Fitting a nanobody to a Streptomyces PAS domain

A surface that mixes nonpolar side chains with exposed carboxylates poses a chemical problem: a binder must cover the greasy parts without stripping water from charges it cannot pair. The target here, a PAS domain-containing protein from an unclassified Streptomyces, offered such a surface across helices, strands and loops.

Target sequence: MTDVPPARPTAPATADATTEPLGGCPASYAQDVLREAVEAVVVADRGGVIRAWNPSAARMFGYSAAEAVGRSVDLIVAQELRTAHWDGYRHAVSRGVMAEPGKLAAAPAVRKDGTRLSVEFHATLLHDDRGRVYGVAAVLREVTADAE

Starting nanobody: QVQLVESGGGLVQAGGSLRLSCAASGRTLSIAATGWFRQAPGKEREIVGAIFRVFGGTYYADSVRGRVTISRDYAQNTVYLQMNSLKPEDTAVYYCAASVLTRDPVTGRRVLRDYWGQGTQVTVSS

A model of the two together, with the target as the first chain:
């Protein structure tokens, strides 16, 4: 059984489908998709400070949202990768472009308990309504690390 | 199977320049990172630098910082190491290595696996 609630009368009156890339999707649906997503979703601001951390990210990395939000993404970046990660992060944010938009990436990462994992992910720059970068979003899945 | 092949090594005078190439072949889902390493006679293998896919970020060891540049040709799946102001102490066998997202042929699962090239000799004469 499905029960679709009506649109709220307090929704912003000026939003329309052409200004919302989701085809008029209410904000509550977008929040629910992030909550229910099986993929980990991590959003950081221009300085790499975590601003969003969905339940799947909490399960994957071992930090609750309360522990992760407000912390540097260094929380999960493997120590040996941090220099190159910040070199690339700052460059992408300052230039407003990704080197290879939409391309699948992968990397080792670290959980709260210190164990390592391998993740695959897409990262994208988030732009405000003036086209300025305000953050970076990553959608991640765990993959197998193989010594073969 | 993924294979990495280095090229561009050889003999060069001190102060000179050389560009090494690392070409990847085989089916991959993503080449997550490519690194350059070197091993001089009697020494342990050391990292020279690396380039990463997600943001194009680079890393360079202090011993070569300012003298080398790593770049990538997105169309040909090739990574370059441009070396300038070469010194006799840069003489070594240079290896490329890559961390590659691929599918395990037995299980079908996505795995992140490291691959190494065979190496190319660089000799810097005084």

All structures were predicted, and every outcome was computed from the modelled interface rather than measured. Numbering is sequential along each chain, with no antibody scheme.

At the start, the nanobody's CDR2 loop lay against the target's helical stretch from L81 to A92, while CDR3 reached the target's strands and its tail around T144. Each mutant was made from the best design so far and compared with it. All swaps were in the binder.

The first mutant was T28I/R53W. T28 in CDR1 had no steady partner, while R53 in CDR2 formed a salt bridge with target E100. The calculation favored the pair, and both swaps were carried forward. Neither new side chain held a steady contact, and binder R72 also lost its bridge to target E100, but binder F52 gained target H85 and A107. The bridges appeared dispensable, though the contacts did not clearly explain the gain.

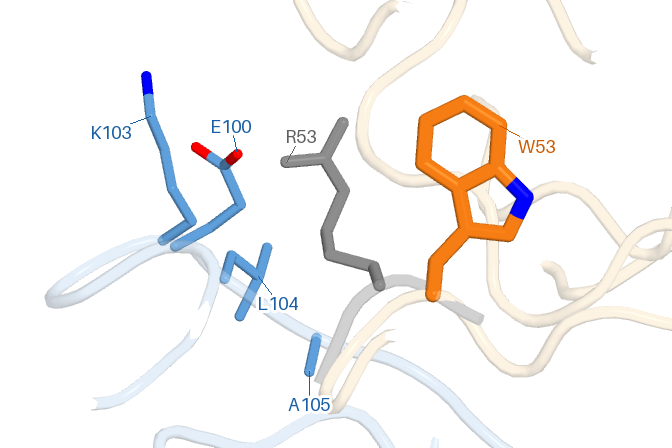
R53W near target E100 and K103, with the old side chain gray, the new one orange and target residues blue. In every panel, a dashed line is a polar contact in that particular model; only those that persist from model to model count as bonds in the text.

Next came F52L/V106R. F52 rested against target A84, H85 and A107, and V106 in CDR3 had no lasting contact. This mutant outperformed in silico and became the best design so far. L52 met target L81, A84 and H85, binder F55 gained target A123, and R106 found no partner. Leucine may have fitted the helix better than a rigid ring, but neither swap was tested alone.

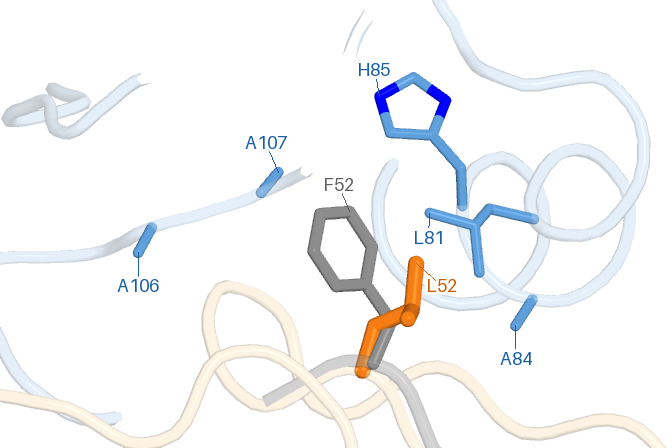
F52L beside target L81, A84 and H85.

F55L/T107P replaced a ring lying among target G88, Y89, A92, M98 and A123, along with a threonine that had no steady contact. The prediction was essentially unchanged, and the swaps were not kept. L55 reached only target H85, G88 and Y89, and P107 stayed unengaged. New contacts, including a backbone hydrogen bond from binder V54 to target E100, may have offset the shorter reach.

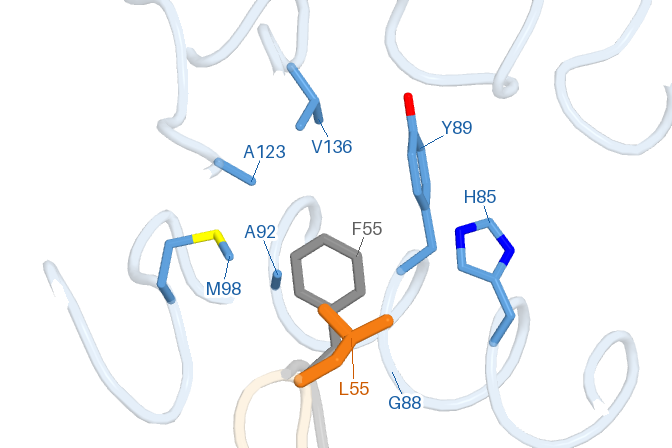
F55L among target H85, G88, Y89, A92 and M98.

In A32F/R110D, the old alanine touched target A106 and the arginine formed a salt bridge with target E120. The result was a large predicted loss. D110 put a negative charge beside that glutamate, while F32 spread across target L81 and A106 to P108, and binder T58 lost its backbone hydrogen bond to target D87. Repulsion was a likely cause, though the ring may also have displaced CDR2.

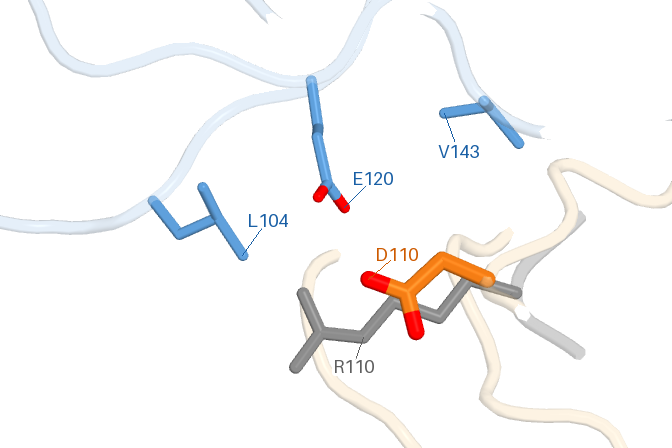
R110D with target L104, E120 and V143.

D104F/R109Q changed an aspartate without a steady partner and an arginine that leaned on target T144. The calculation was indifferent, so the best design so far stood. F104 touched target E148, and Q109 hydrogen-bonded to target T144 and D146. Extra contacts on a probably flexible, wet tail seemed to be worth little.

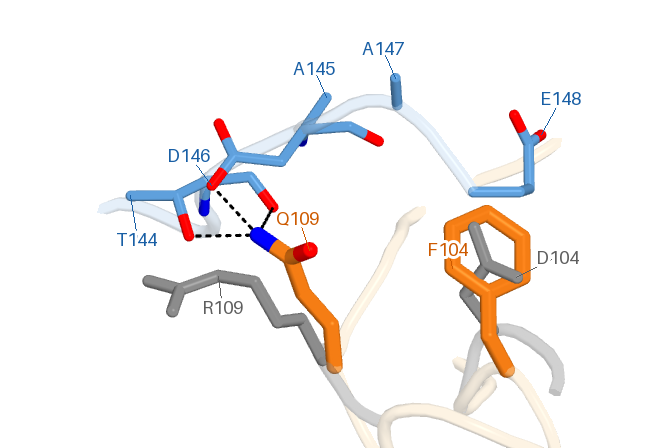
R109Q and D104F along target T144 to E148.

G57F/D104E altered the same aspartate and a CDR2 glycine that grazed target A84, D87 and G88. It was strongly disfavored by the calculation. The binder could no longer be placed reliably, leaving no contacts to read. A ring plausibly found no room where glycine had approached the helix.

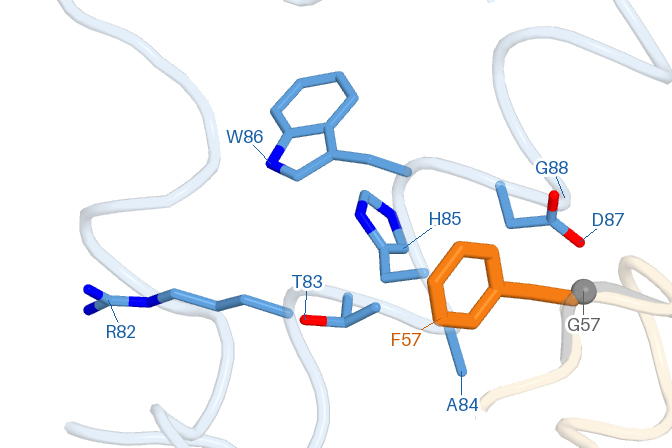
G57F laid onto the earlier design's pose, beside target A84, D87 and G88.

In G56L/L101H, the glycine had skimmed target D87, and the leucine had covered target L104, A106 and V143. The mutant underperformed badly in silico. L56 touched target A99, while H101 gained a hydrogen bond to target E120 but gave up target V143. Either a polar ring on a nonpolar patch or a strained CDR2 turn could have been responsible.

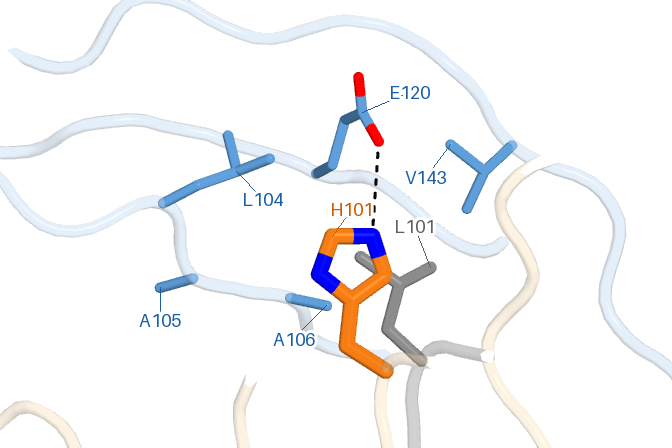
L101H with target L104, A106, E120 and V143.

S30M/L52D replaced a serine hydrogen-bonded to the backbone of target L104, and the leucine against target L81, A84 and H85. A large predicted loss followed. M30 lay along target L104 to A106 without that bond, and D52 kept only target A84. Dehydrating a carboxylate against a largely nonpolar surface was probably costly, as the missing hydroxyl may have been.

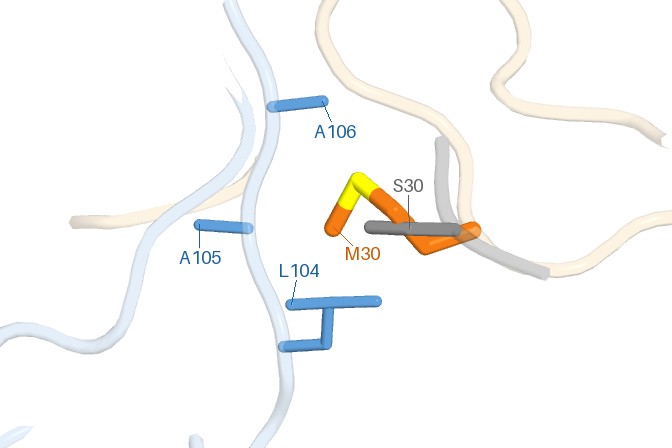
S30M beside target L104, A105 and A106.

L52D/T58P changed that helix-facing leucine together with T58, whose backbone hydrogen-bonded to target D87. The calculation strongly disfavored it. D52 only brushed target A84 and H85, and P58 hardly reached target D87. Proline has no amide hydrogen to donate, so both swaps plausibly loosened the hold on the helix.

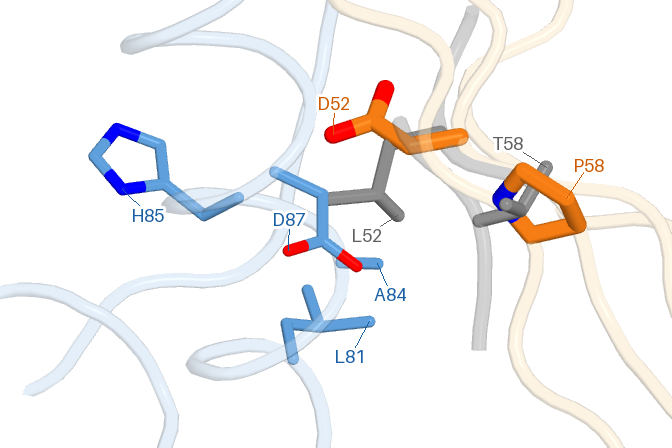
L52D and T58P with target L81, A84, H85 and D87.

G56F/T58P involved two neighbors of target D87, the glycine in glancing contact and the threonine bonded through its backbone. This mutant fell far behind in silico and yielded no trustworthy binding arrangement. Losing a flexible glycine while adding a rigid proline may have distorted the loop.

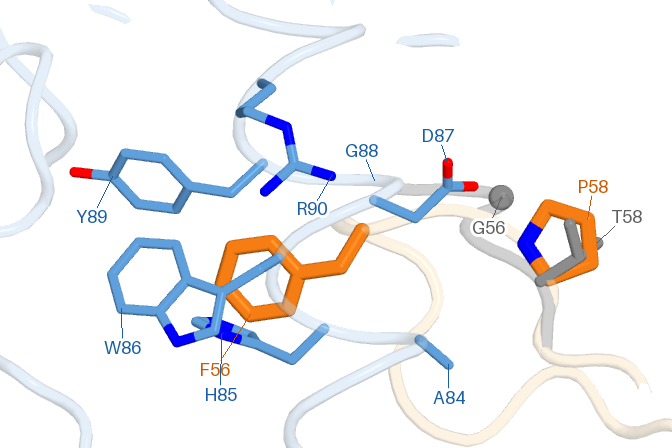
G56F and T58P laid onto the earlier design's pose, near target A84 to R90.

S30Q/G57Y exchanged the serine bonded to target L104 and the glycine lying close to target A84, D87 and G88. The predicted loss was large, and the binder's placement became uncertain. Crowding at position 57 again offered an explanation, although the glutamine could have contributed.

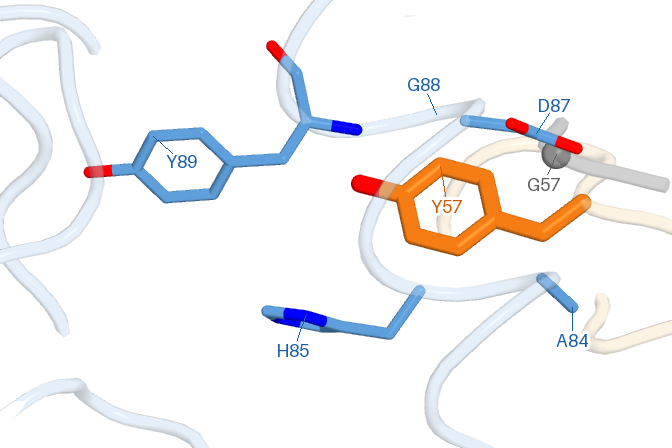
G57Y near target A84, D87 and G88.

G57V/Y59F paired a smaller swap at that glycine with one at the tyrosine resting on target T83. It too was heavily disfavored by the calculation, with no dependable model of the complex. Since phenylalanine preserved the ring, suspicion fell mainly on the branched valine.

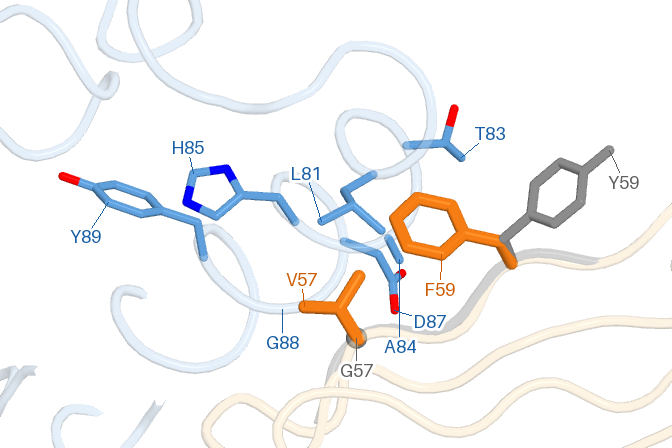
G57V and Y59F laid onto the earlier design's pose, by target T83, A84 and D87.

In T58P/V111I, the threonine had bonded to target D87, and the valine had only light contact with target V143 and T144. The mutant underperformed by a wide margin in silico. I111 settled against target T144 and A145, but P58 had no steady contact and binder F55 lost target A92. Every mutant carrying this proline fared poorly, suggesting that the backbone bond or the local loop shape mattered.

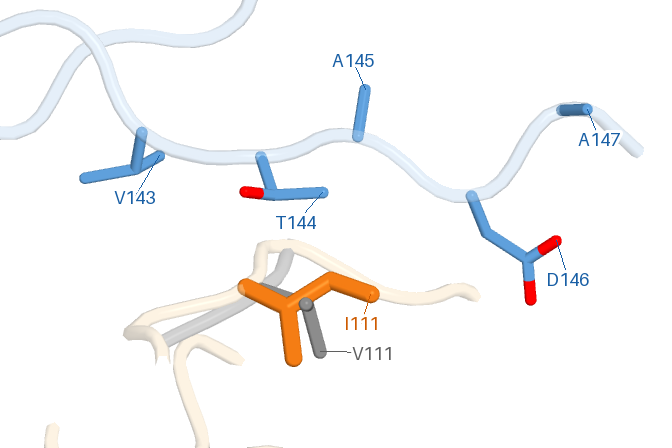
V111I beside target V143, T144 and A145.

G57N/V111T changed the glycine skirting target A84, D87 and G88 and the valine near target V143 and T144. The outcome was another large predicted loss. N57 touched target A84 and T111 hydrogen-bonded to target T144, yet binder F55 lost target Y89 and A92. Even a modest side chain at position 57 apparently shifted CDR2.

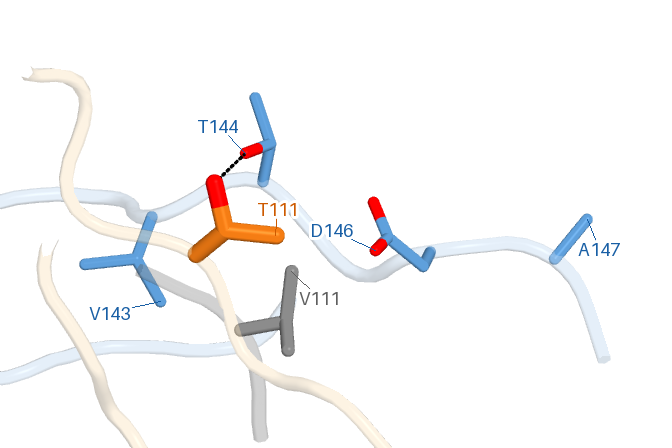
V111T with target V143, T144 and D146.

F55T/L112V shrank the ring spanning target G88, Y89, A92, M98 and A123, and the leucine against target A107, P108 and S118. The calculation disfavored it, though less severely. T55 retained only target G88, while V112 kept target S118 and made backbone hydrogen bonds to target T144 and D146. Reduced nonpolar coverage at either site was the likely cost.

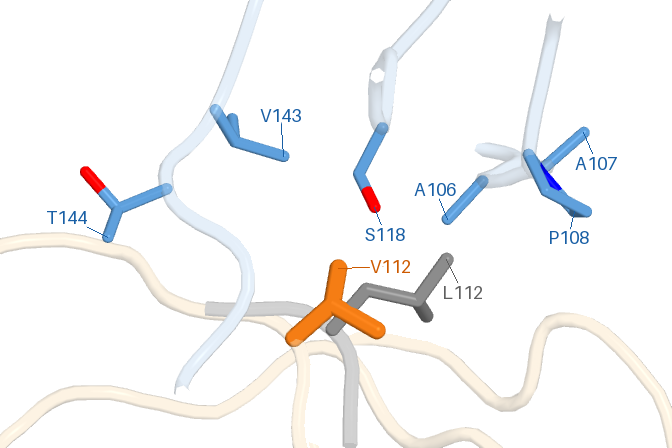
L112V among target A107, P108, S118 and T144.

D104G/V111I altered the unpartnered aspartate and the valine at the edge of target V143 and T144. It came out level in silico and was not kept. G104 grazed target E148, and I111 touched target D146. Isoleucine being tolerated here pointed further toward proline as the problem in T58P/V111I.

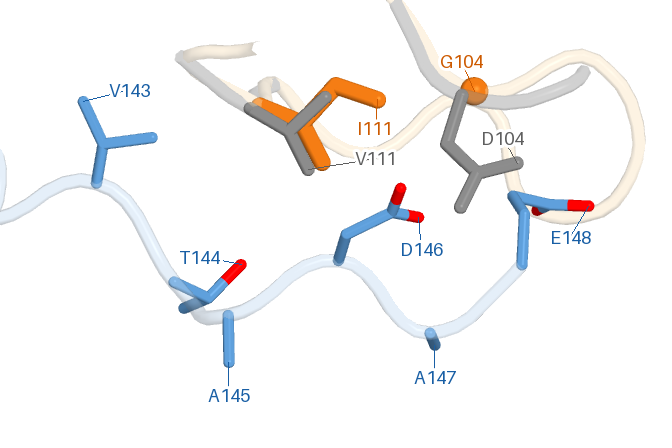
V111I and D104G along target V143 to E148.

F55Y/L101A added a hydroxyl to the ring that reached target Y89, A92 and A123, and trimmed the leucine covering target L104, A106 and V143. The predicted loss was large. Y55 contacted target H85, G88 and M98, A101 merely brushed target E120, and binder S30 lost its hydrogen bond. Uncovering the leucine's patch probably hurt, though a poorly accommodated hydroxyl could not be excluded.

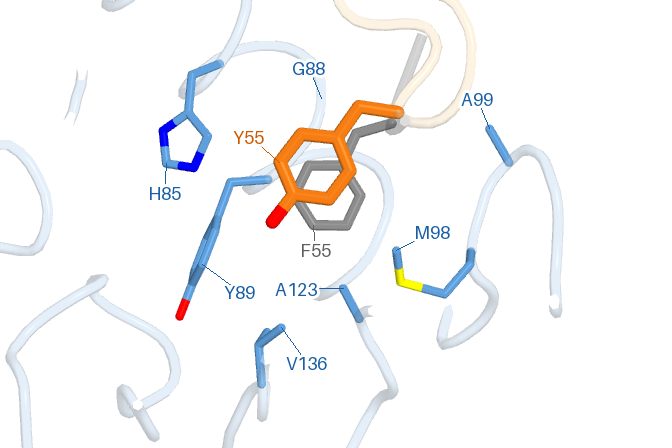
F55Y among target H85, G88, Y89 and M98.

The best design overall was therefore T28I/F52L/R53W/V106R, which far outperformed the start in silico and had a confidently predicted interface.

Final sequence: QVQLVESGGGLVQAGGSLRLSCAASGRILSIAATGWFRQAPGKEREIVGAILWVFGGTYYADSVRGRVTISRDYAQNTVYLQMNSLKPEDTAVYYCAASVLTRDPRTGRRVLRDYWGQGTQVTVSS

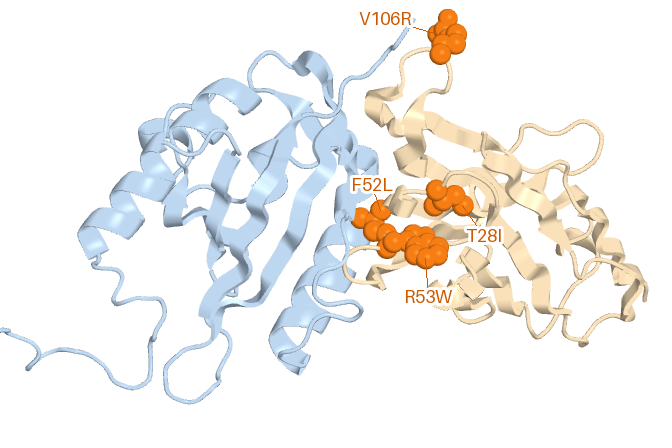
The whole final complex, with the target pale blue, the binder pale orange and side chains that differ from the start as orange spheres.

Taken together, the predictions favored nonpolar coverage around a close-fitting CDR2, with the caution that swaps always came in pairs. The preferred binder had leucine at 52 against target L81, A84 and H85, and a sizeable hydrophobe at 55, phenylalanine or leucine, against target G88 and Y89. In CDR3 it had leucine at 101 over target L104, A106 and V143, and leucine at 112 by target A107, P108 and S118. Its polar anchors were S30 to the backbone of target L104, the T58 backbone to target D87, and R110 to target E120.

The predictions also favored keeping glycine at binder positions 56 and 57, and avoiding proline at 58, aspartate at 52 or 110, and small or polar side chains at 55 and 101. Salt bridges to target E100 were not required, and extra contacts with the target's tail brought no evident predicted gain.